# Design review of a nanobody against bacterial RNA polymerase subunit sigma-70

Target, bacterial RNA polymerase subunit sigma-70: MSKPRPLQLVKPAPLSDAPDPGSGAARSLLVKAAQRGDVRAFAELVDAYYARCLRFAMHMLANRGDAEEAVQDTFVRVYRALPGYEERESFEPWLFRILANRCRSAGARERRRSEFVEFGEVPERVTGHRHDETFAWREEISRALLALPAEQREAFLMRHVEDLTYDDMAIATGAGISALKMRVKRACDALKIRLTEDRGARRD

Starting nanobody, numbered sequentially along the chain: QLQLVESGGGLVQAGGSMRLSCAASRNLNDYVMGWHRQAPGKQRELVAKIYDGRTSYADSVKGRFTISRDNTKNTVYLQMNSLKVEDTAVYYCAALNFFTLQIYWGQGTQVTVSS

The two are predicted to dock like this:
């Protein structure tokens, strides 16, 4: 009936939608081809990472529209930066560095516009009606994540949801491994409380 | 990969009691377990949840419903007392993996409270 995905990053030619097989060599070949201007290779990189990038942005931000915009902006920046990028099997953390920076900028705007979350949260995709199966728990998860400092939220998502290693996270964030482990621990401690909070029994 | 199977639903008179069970296919240590319900024409709502010995309830069921778990049986229970007609719904067991944030759902069990 309608096209629920109006977000258009780059209009790539259709490619096989096979997941990245996990081969660093195959990924490095795609990155190098995209660096030389191969549009199909870039489209394949977008296809391989889009879902993970959107998932990350959706957890970092309050508004789906802002998350989709951050992901789109991320891939535009990746495309522009690829010619100068030196491929040494670090594409994924390099990608997440760009994405995390875009999410931080978007999150800062959301916080400054305190009313926008309450009035402007009508992303076309969410107003669909398929959210009733997960709505209440998804909202609670989103609220708990948004209550974390951005650095802790980011570190938790990178480590546990996106399954980046601490070495990859150091590349993506510029922070030391000890600091990242501490951020993850603090995020887990805070989420445990928020996701298990008993509003009636423990309020004093 | 986590599978959840609810049981225990059915028809009950207002004021009565009923206990729902949710059997999980594996250990639940890393999961926030919860019960949700969906009445006809309404959105699915969180009813109760339990993690690490802590419990939480929707205001509409506090004092009447109790969530508990038996780790040796990988089973979560919802004891429902003082049932009201408005408690009529399909009740779903759900598990949230605390670390990956993935949610797994059971198929649901019907609870009907007649006046």
């Amino acid at each position: 009936m309608s096209k629920p995905r109006p977000l258009q990053l780059v209009k790539p030619a259709p490619l096989s939608d096979a997941p990245d097989p996990g081969s660093g060599a195959a990924r490095s070949l795609l990155v190098k081809a995209a660096q030389r201007g191969d549009v199909r290779a870039f489209a394949e990189l977008v296809d391989a990472y889009y879902a993970r990038c959107l998932r990350f942005a959706m957890h970092m931000l309050a508004n789906r529209g802002d998350a989709e915009e951050a992901v789109q902006d991320t891939f535009v920046r990746v495309y522009r930066a690829l010619p100068g990028y030196e491929e040494r099997e670090s594409f994924e953390p390099w990608l997440f560095r760009i994405l995390a920076n875009r999410c931080r900028s978007a999150g800062a705007r959301e916080r400054r516009r305190s009313e926008f979350v309450e009035f402007g949260e009508v992303p076309e995709r969410v107003t669909g009606h398929r959210h009733d199966e997960t709505f209440a728990w998804r909202e609670e998860i989103s609220r708990a994540l948004l209550a974390l400092p951005a650095e802790q939220r980011e570190a938790f998502l990178m480590r546990h949801v996106e399954d980046l290693t601490y070495d990859d996270m150091a590349i993506a964030t510029g922070a030391g491994i000890s600091a990242l482990k501490m951020r993850v621990k603090r995020a887990c401690d805070a989420l445990k409380i928020r996701l298990t909070e008993d509003r009636g029994a423990r309020r004093d | 990969q986590l599978q959840l199977v609810e049981s225990g639903g059915g028809l009950v008179q207002a004021g009565g009691s009923m206990r729902l069970s949710c059997a999980a296919s594996r250990n639940l240590n890393d999961y926030v377990m919860g019960w949700h319900r969906q009445a006809p024409g309404k959105q699915r709502e969180l009813v109760a949840k339990i993690y690490d010995g802590r419990t939480s309830y929707a205001d509409s069921v506090k004092g009447r419903f109790t969530i508990s778990r038996d780790n040796t049986k990988n089973t979560v229970y919802l004891q429902m007392n003082s049932l009201k007609v408005e408690d009529t719904a399909v009740y779903y067991c759900a598990a949230l993996n605390f670390f990956t944030l993935q949610i797994y759902w059971g198929q649901g069990t019907q609870v009907t409270v007649s006046s």

All structures and outcomes described here were computed, and none was measured in an experiment.

## CDR3 and CDR2 along the target's helices

As a result of L96A, predicted affinity decreased sharply from that of the starting design, which remained the reference. In the binder's CDR3, L96 had rested against W137 and I141, a turn apart on a target helix. The alanine mutant could not be placed reliably on the target, probably because a methyl group was too small to cover this hydrophobic surface.

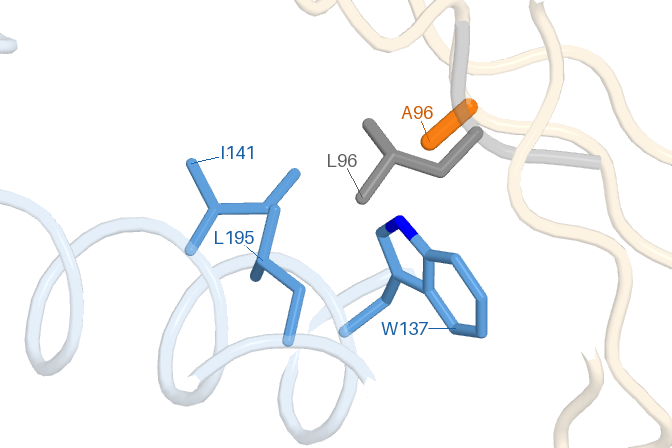
L96A beside target W137, I141 and L195, with the old side chain in gray, the new one in orange and target residues in blue. Throughout, dashed lines are the polar contacts of just the one model drawn; the text counts only contacts that most of the models share.

The next mutant combined S56N, L96Y, F99I and T100N, and its computed effect on binding was strongly unfavorable. In the reference, binder S56 in CDR2 hydrogen-bonded to the backbone of target E197 and lay against D198. In CDR3, F99 met target H160, while T100 only grazed H160 and V161. The mutant gave no dependable complex. A large, hydroxyl-bearing ring at position 96 may have fitted poorly, but any of the replacements could have contributed.

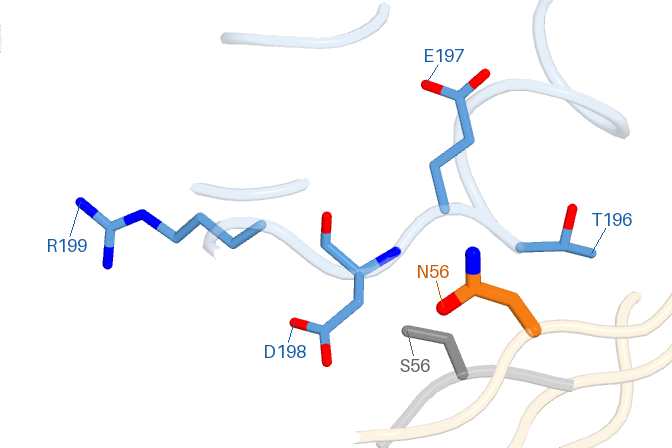
S56N with target T196, E197, D198 and R199.

For predicted binding, the combination of D52Y, R54F, T55R and F99Y was detrimental. Tyrosine at binder position 52 gave up the aspartate's salt bridge to target K192 and found no stable partner. Binder F54 still lay against target T196, R55 merely brushed it, and Y99 kept the contact with target H160. Elsewhere, binder S56 lost its hydrogen bond to target E197, and L101 left target F156. The missing charge pair was a plausible cause, though it was not tested separately.

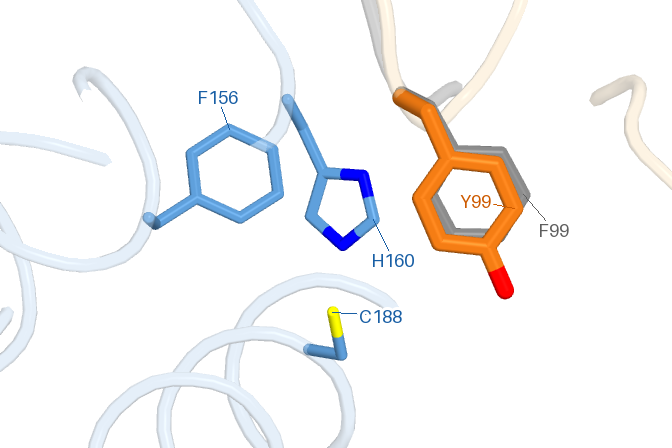
F99Y with target F156, H160 and C188.

With L96I alone in place, modelled binding fell. Isoleucine touched target W137 and I141 just as leucine had. The visible difference lay in CDR2, where the hydrogen bond to the backbone of target E197 passed from binder S56 to K49. Isoleucine branches closer to the main chain and may have shifted the fit, but the contacts offered no clear explanation.

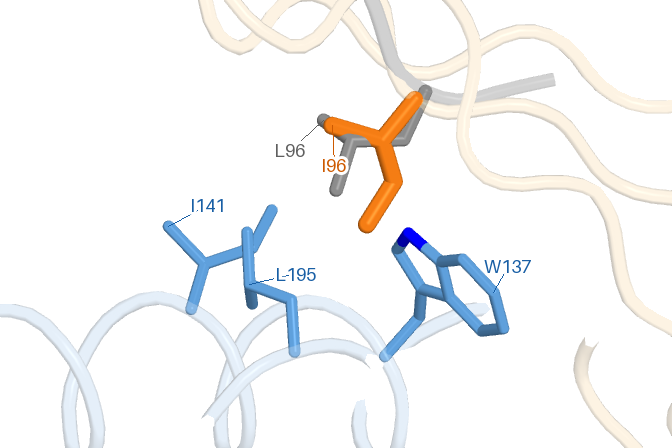
L96I with target W137, I141 and L195.

The predicted outcome of R54F, A95L and I103Y was a large loss of engagement with the target. Binder I103 had sat against target W137, R138 and I141, with A95 at the fringe of W137 and R54 on target T196. No credible bound arrangement emerged for the mutant. Enlarging two CDR3 side chains near the same tryptophan may have crowded it, although R54F could not be excluded.

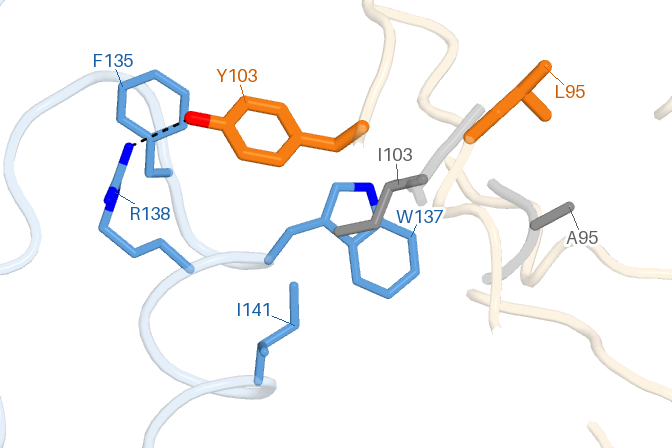
I103Y and A95L with target F135, W137, R138 and I141.

## CDR1 and the edges of the interface

As a result of L28I, computed affinity decreased. Neither side chain at this CDR1 position made lasting contact with the target, yet binder S56 lost its hydrogen bond to target E197. Any effect was presumably indirect, and the starting design was still the reference.

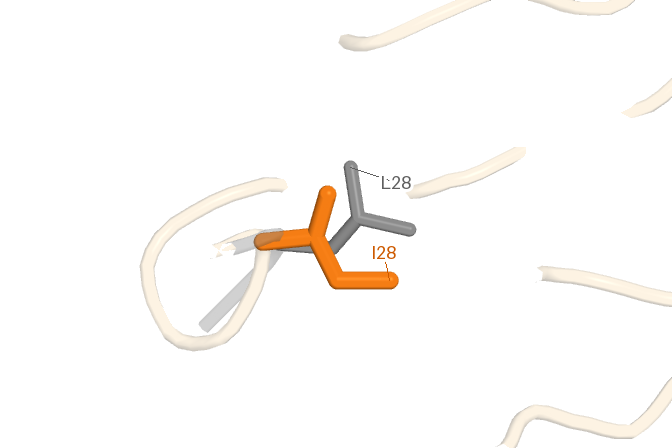
L28I, with no target residue near enough to be drawn.

For S56G, F99Y and Q102E together, the predicted effect on binding was favorable, and this mutant became the reference. Glycine gave up the serine's hydrogen bond and only skimmed target D198, while binder K49 picked up the backbone of target E197. Binder Y99 kept target H160 and also reached C188, in keeping with its slightly longer side chain. Position 102 had no persistent contact before or after. The gain could not be assigned to one replacement, and the same hydrogen-bond exchange had accompanied a loss with L96I.

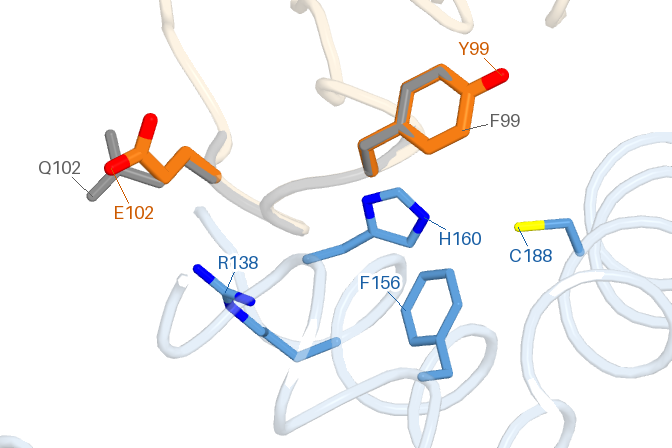
F99Y and Q102E with target R138, F156, H160 and C188.

## The CDR3 stretch from target W137 to H160

As far as modelled binding went, adding G53D, L96I and T100S to the new reference was detrimental. Binder position 53 stayed clear of the target, and I96 retained target W137 and I141. Where T100 had lightly touched target H160 and V161, serine brushed only V161. Framework residue W105 even gained contact with target W137, so the contacts did not account for the decline.

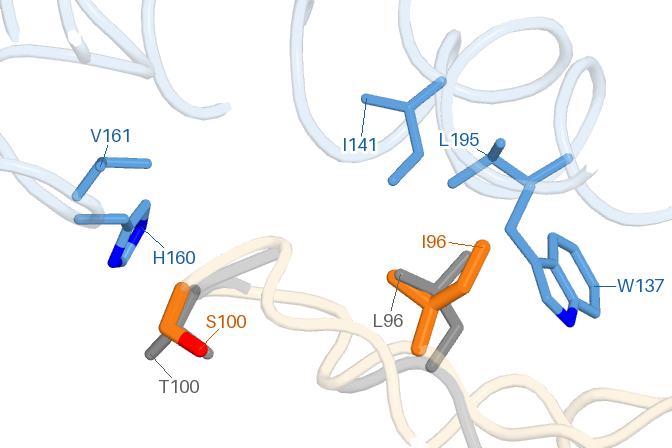
L96I and T100S with target W137, I141, H160, V161 and L195.

With only L96I added to that reference, predicted binding fell. Position 96 again kept target W137 and I141, and binder W105 again reached W137. This replacement was therefore enough to cause a loss in two backgrounds, suggesting that side-chain shape mattered even when the partners stayed the same.

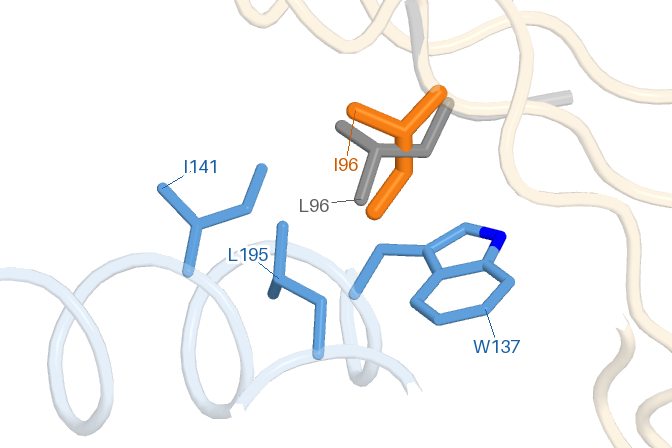
L96I beside target W137, I141 and L195.

The computed outcome of L96P, F98Y and Y99A was a severe loss of binding, with no trustworthy placement on the target. Binder F98 had nestled among target C188, L191, K192 and L195, a largely nonpolar site where an added hydroxyl might be costly to bury. Proline could have distorted CDR3 beside target W137 and I141, and alanine removed the ring that had met target H160 and C188. These possible causes could not be separated.

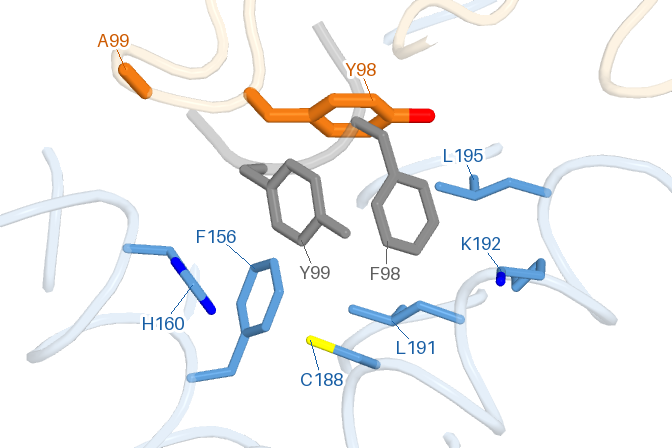
F98Y and Y99A, laid onto the earlier design's pose, with target F156, H160, C188, L191, K192 and L195.

As a result of L28I, Y51L, L96I and T100S, predicted affinity increased, and all four were carried into the reference. In CDR2, L51 kept the tyrosine's contact with target K192 but released T196. Binder I28 remained away from the target, I96 stayed on target W137 and I141, and S100 grazed target H160 and V161. Binder V32 newly reached target L195 and K49 reached target W137, while I103 left target R138.

Both L28I and L96I had been unfavorable alone, so their effects appeared to depend on their surroundings. The smaller residue at position 51 may have let the loops settle differently, but Y51L was never tested by itself.

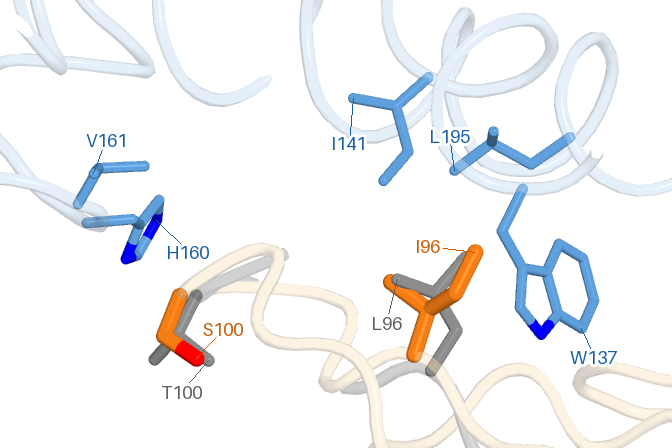
L96I and T100S beside target W137, I141, H160, V161 and L195.

Restoring starting residues through L51Y, G56S, Y99F and S100T had a strongly unfavorable effect on modelled binding. Binder Y51 regained target T196, and S56 lay against target D198 without its original hydrogen bond. Positions 99 and 100 kept their partners. However, binder V32 and K49 both stopped packing against target L195, and Y57 lost a backbone hydrogen bond to target D198. New contacts from binder L101 to target L145 and from I103 to target R138 evidently did not compensate, which suggested that the seating of CDR2 mattered.

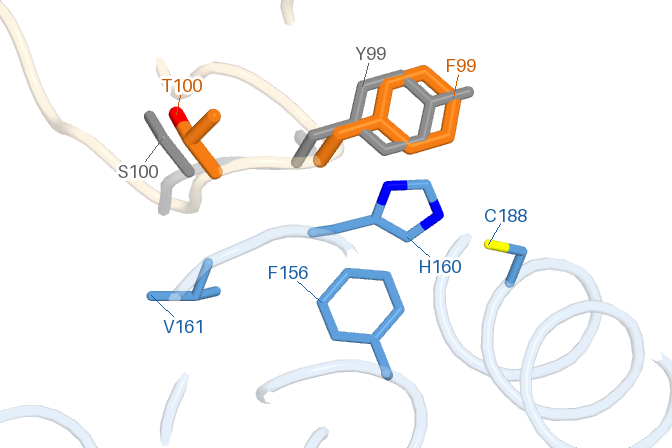
Y99F and S100T with target F156, H160, V161 and C188.

## Side chains around target W137

For predicted binding, the set V32L, G53D, I96L and N97H was about neutral, and the reference was kept. Binder L32 held target W137 but not L195, and K49 lost its contact with W137. Leucine at position 96 covered target W137 and I141 as isoleucine had, while positions 53 and 97 stayed out of steady contact. In this company, either aliphatic isomer seemed acceptable at position 96.

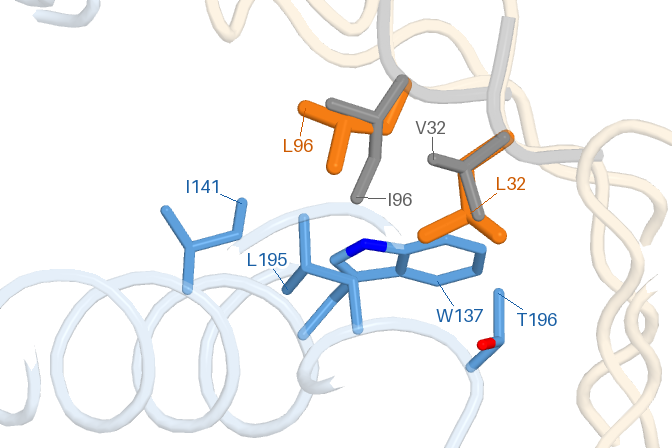
I96L and V32L with target W137, I141, L195 and T196.

With D52Q, I96Q and Y99A in place, computed binding fell steeply, and the complex could no longer be modelled with confidence. Binder D52 was by then only in marginal contact with target K192, so the other replacements seemed the likelier causes. Glutamine put a polar amide where I96 had covered target W137 and I141, and alanine removed the ring against target H160.

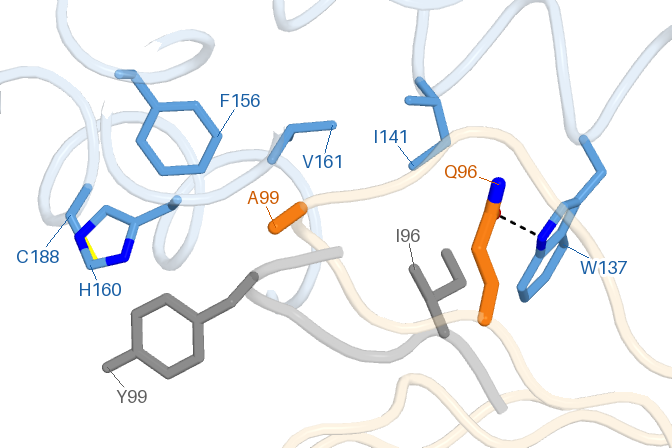
Y99A and I96Q with target W137, I141, F156, H160, V161 and C188.

The predicted outcome of V32L, A94F, Y99T and S100V was a large loss of engagement. Binder L32 and F94 both touched target W137, though position 32 lost target L195. Binder T99 still met target H160, and V100 made no lasting contact. Around them, binder K49 lost its salt bridge to target E140 and I96 lost target I141. Framework H36 exchanged packing against target W137 for a hydrogen bond to it and reached target E133, while binder D52 closed on target K192. The bulky F94 may have displaced the helix, although no mutant isolated it.

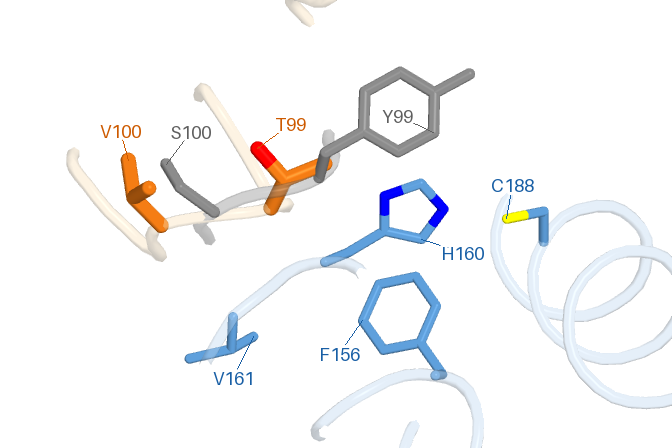
Y99T and S100V with target F156, H160, V161 and C188.

As a result of I96W alone, expected affinity decreased greatly. Isoleucine had fitted against target W137 and I141, whereas tryptophan yielded no reliable bound structure. Taken with the alanine mutant, this implied a space suited to a medium-sized hydrophobic side chain, with little tolerance for much more or much less volume.

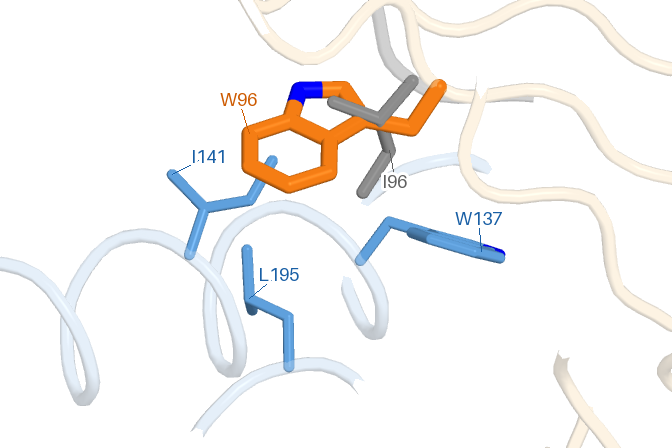
I96W with target W137, I141 and L195.

## The middle of CDR3 near target F156

The computed effect of N97E on binding was favorable, and the mutant became the reference. Neither asparagine nor glutamate held a steady contact with the target, but the neighboring binder residue F98 gained target F156. Glutamate may have altered the loop's shape or its longer-range electrostatics, since no direct salt bridge appeared.

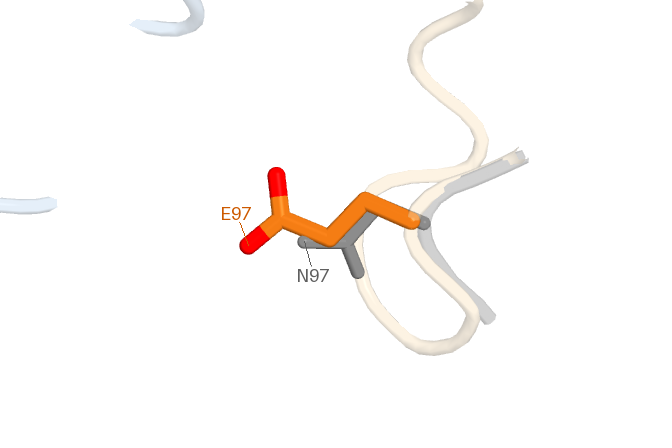
N97E, with no target residue close enough to be shown.

As far as predicted binding went, F98V was highly detrimental. Phenylalanine had spanned target F156, C188, L191, K192 and L195, whereas valine reached only K192. Main-chain hydrogen bonds from binder G56 to target T196 and from Y57 to target R199 also disappeared, as did the contact of framework L46 with target E140. Binder L51 gained target T196 and Y99 gained target C188, but these apparently could not make up for a poorly filled hydrophobic site.

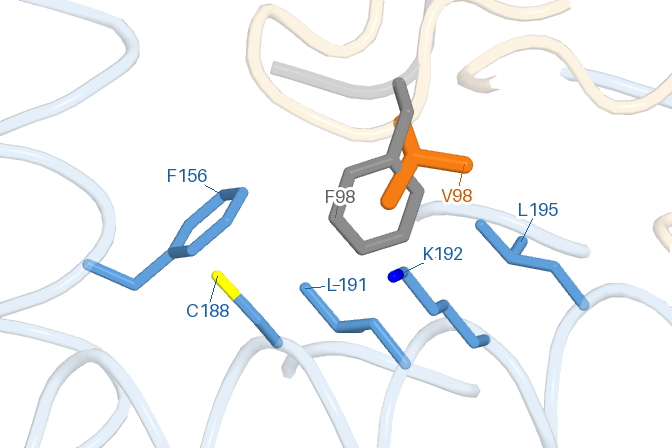
F98V with target F156, C188, L191, K192 and L195.

## The interface as a whole

The best design was the reference established by N97E. It carried L28I, Y51L, S56G, L96I, N97E, F99Y, T100S and Q102E, had a confidently modelled interface, and was predicted to bind far better than the starting nanobody.

Final nanobody: QLQLVESGGGLVQAGGSMRLSCAASRNINDYVMGWHRQAPGKQRELVAKILDGRTGYADSVKGRFTISRDNTKNTVYLQMNSLKVEDTAVYYCAAIEFYSLEIYWGQGTQVTVSS

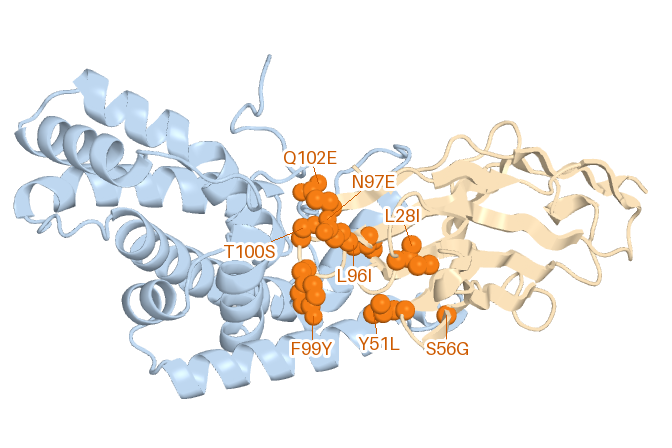
The whole final complex, with the target in pale blue, the binder in pale orange and side chains that differ from the start as orange spheres.

The predictions favored a hydrophobic CDR3 fitted closely to the target's helices. Binder position 98 did best as phenylalanine, reaching from target F156 to the helix bearing C188 and L195. Position 96 called for leucine or isoleucine against target W137 and I141, with the choice depending on the other replacements. Binder V32, H36, A94, I103 and W105 also surrounded target W137, and L101, which was never varied, lay against target H59, I141, F156 and V161. Every reference kept an aromatic ring at position 99 beside target H160.

Around this core, the favored design paired binder K49 with target E140 and with the backbone of target L195 and E197. Leucine at position 51 met target K192, and binder G56 and Y57 formed main-chain hydrogen bonds along target T196 to R199. Support for L51, G56 and Y99 came only from combined replacements, whereas E97 helped on its own.

The predictions argued most directly against alanine or tryptophan at position 96 and valine at 98. On the weaker evidence of combined mutants, they also disfavored polar residues or proline at 96, extra bulk at 94, 95 or 103, and loss of the ring at 99.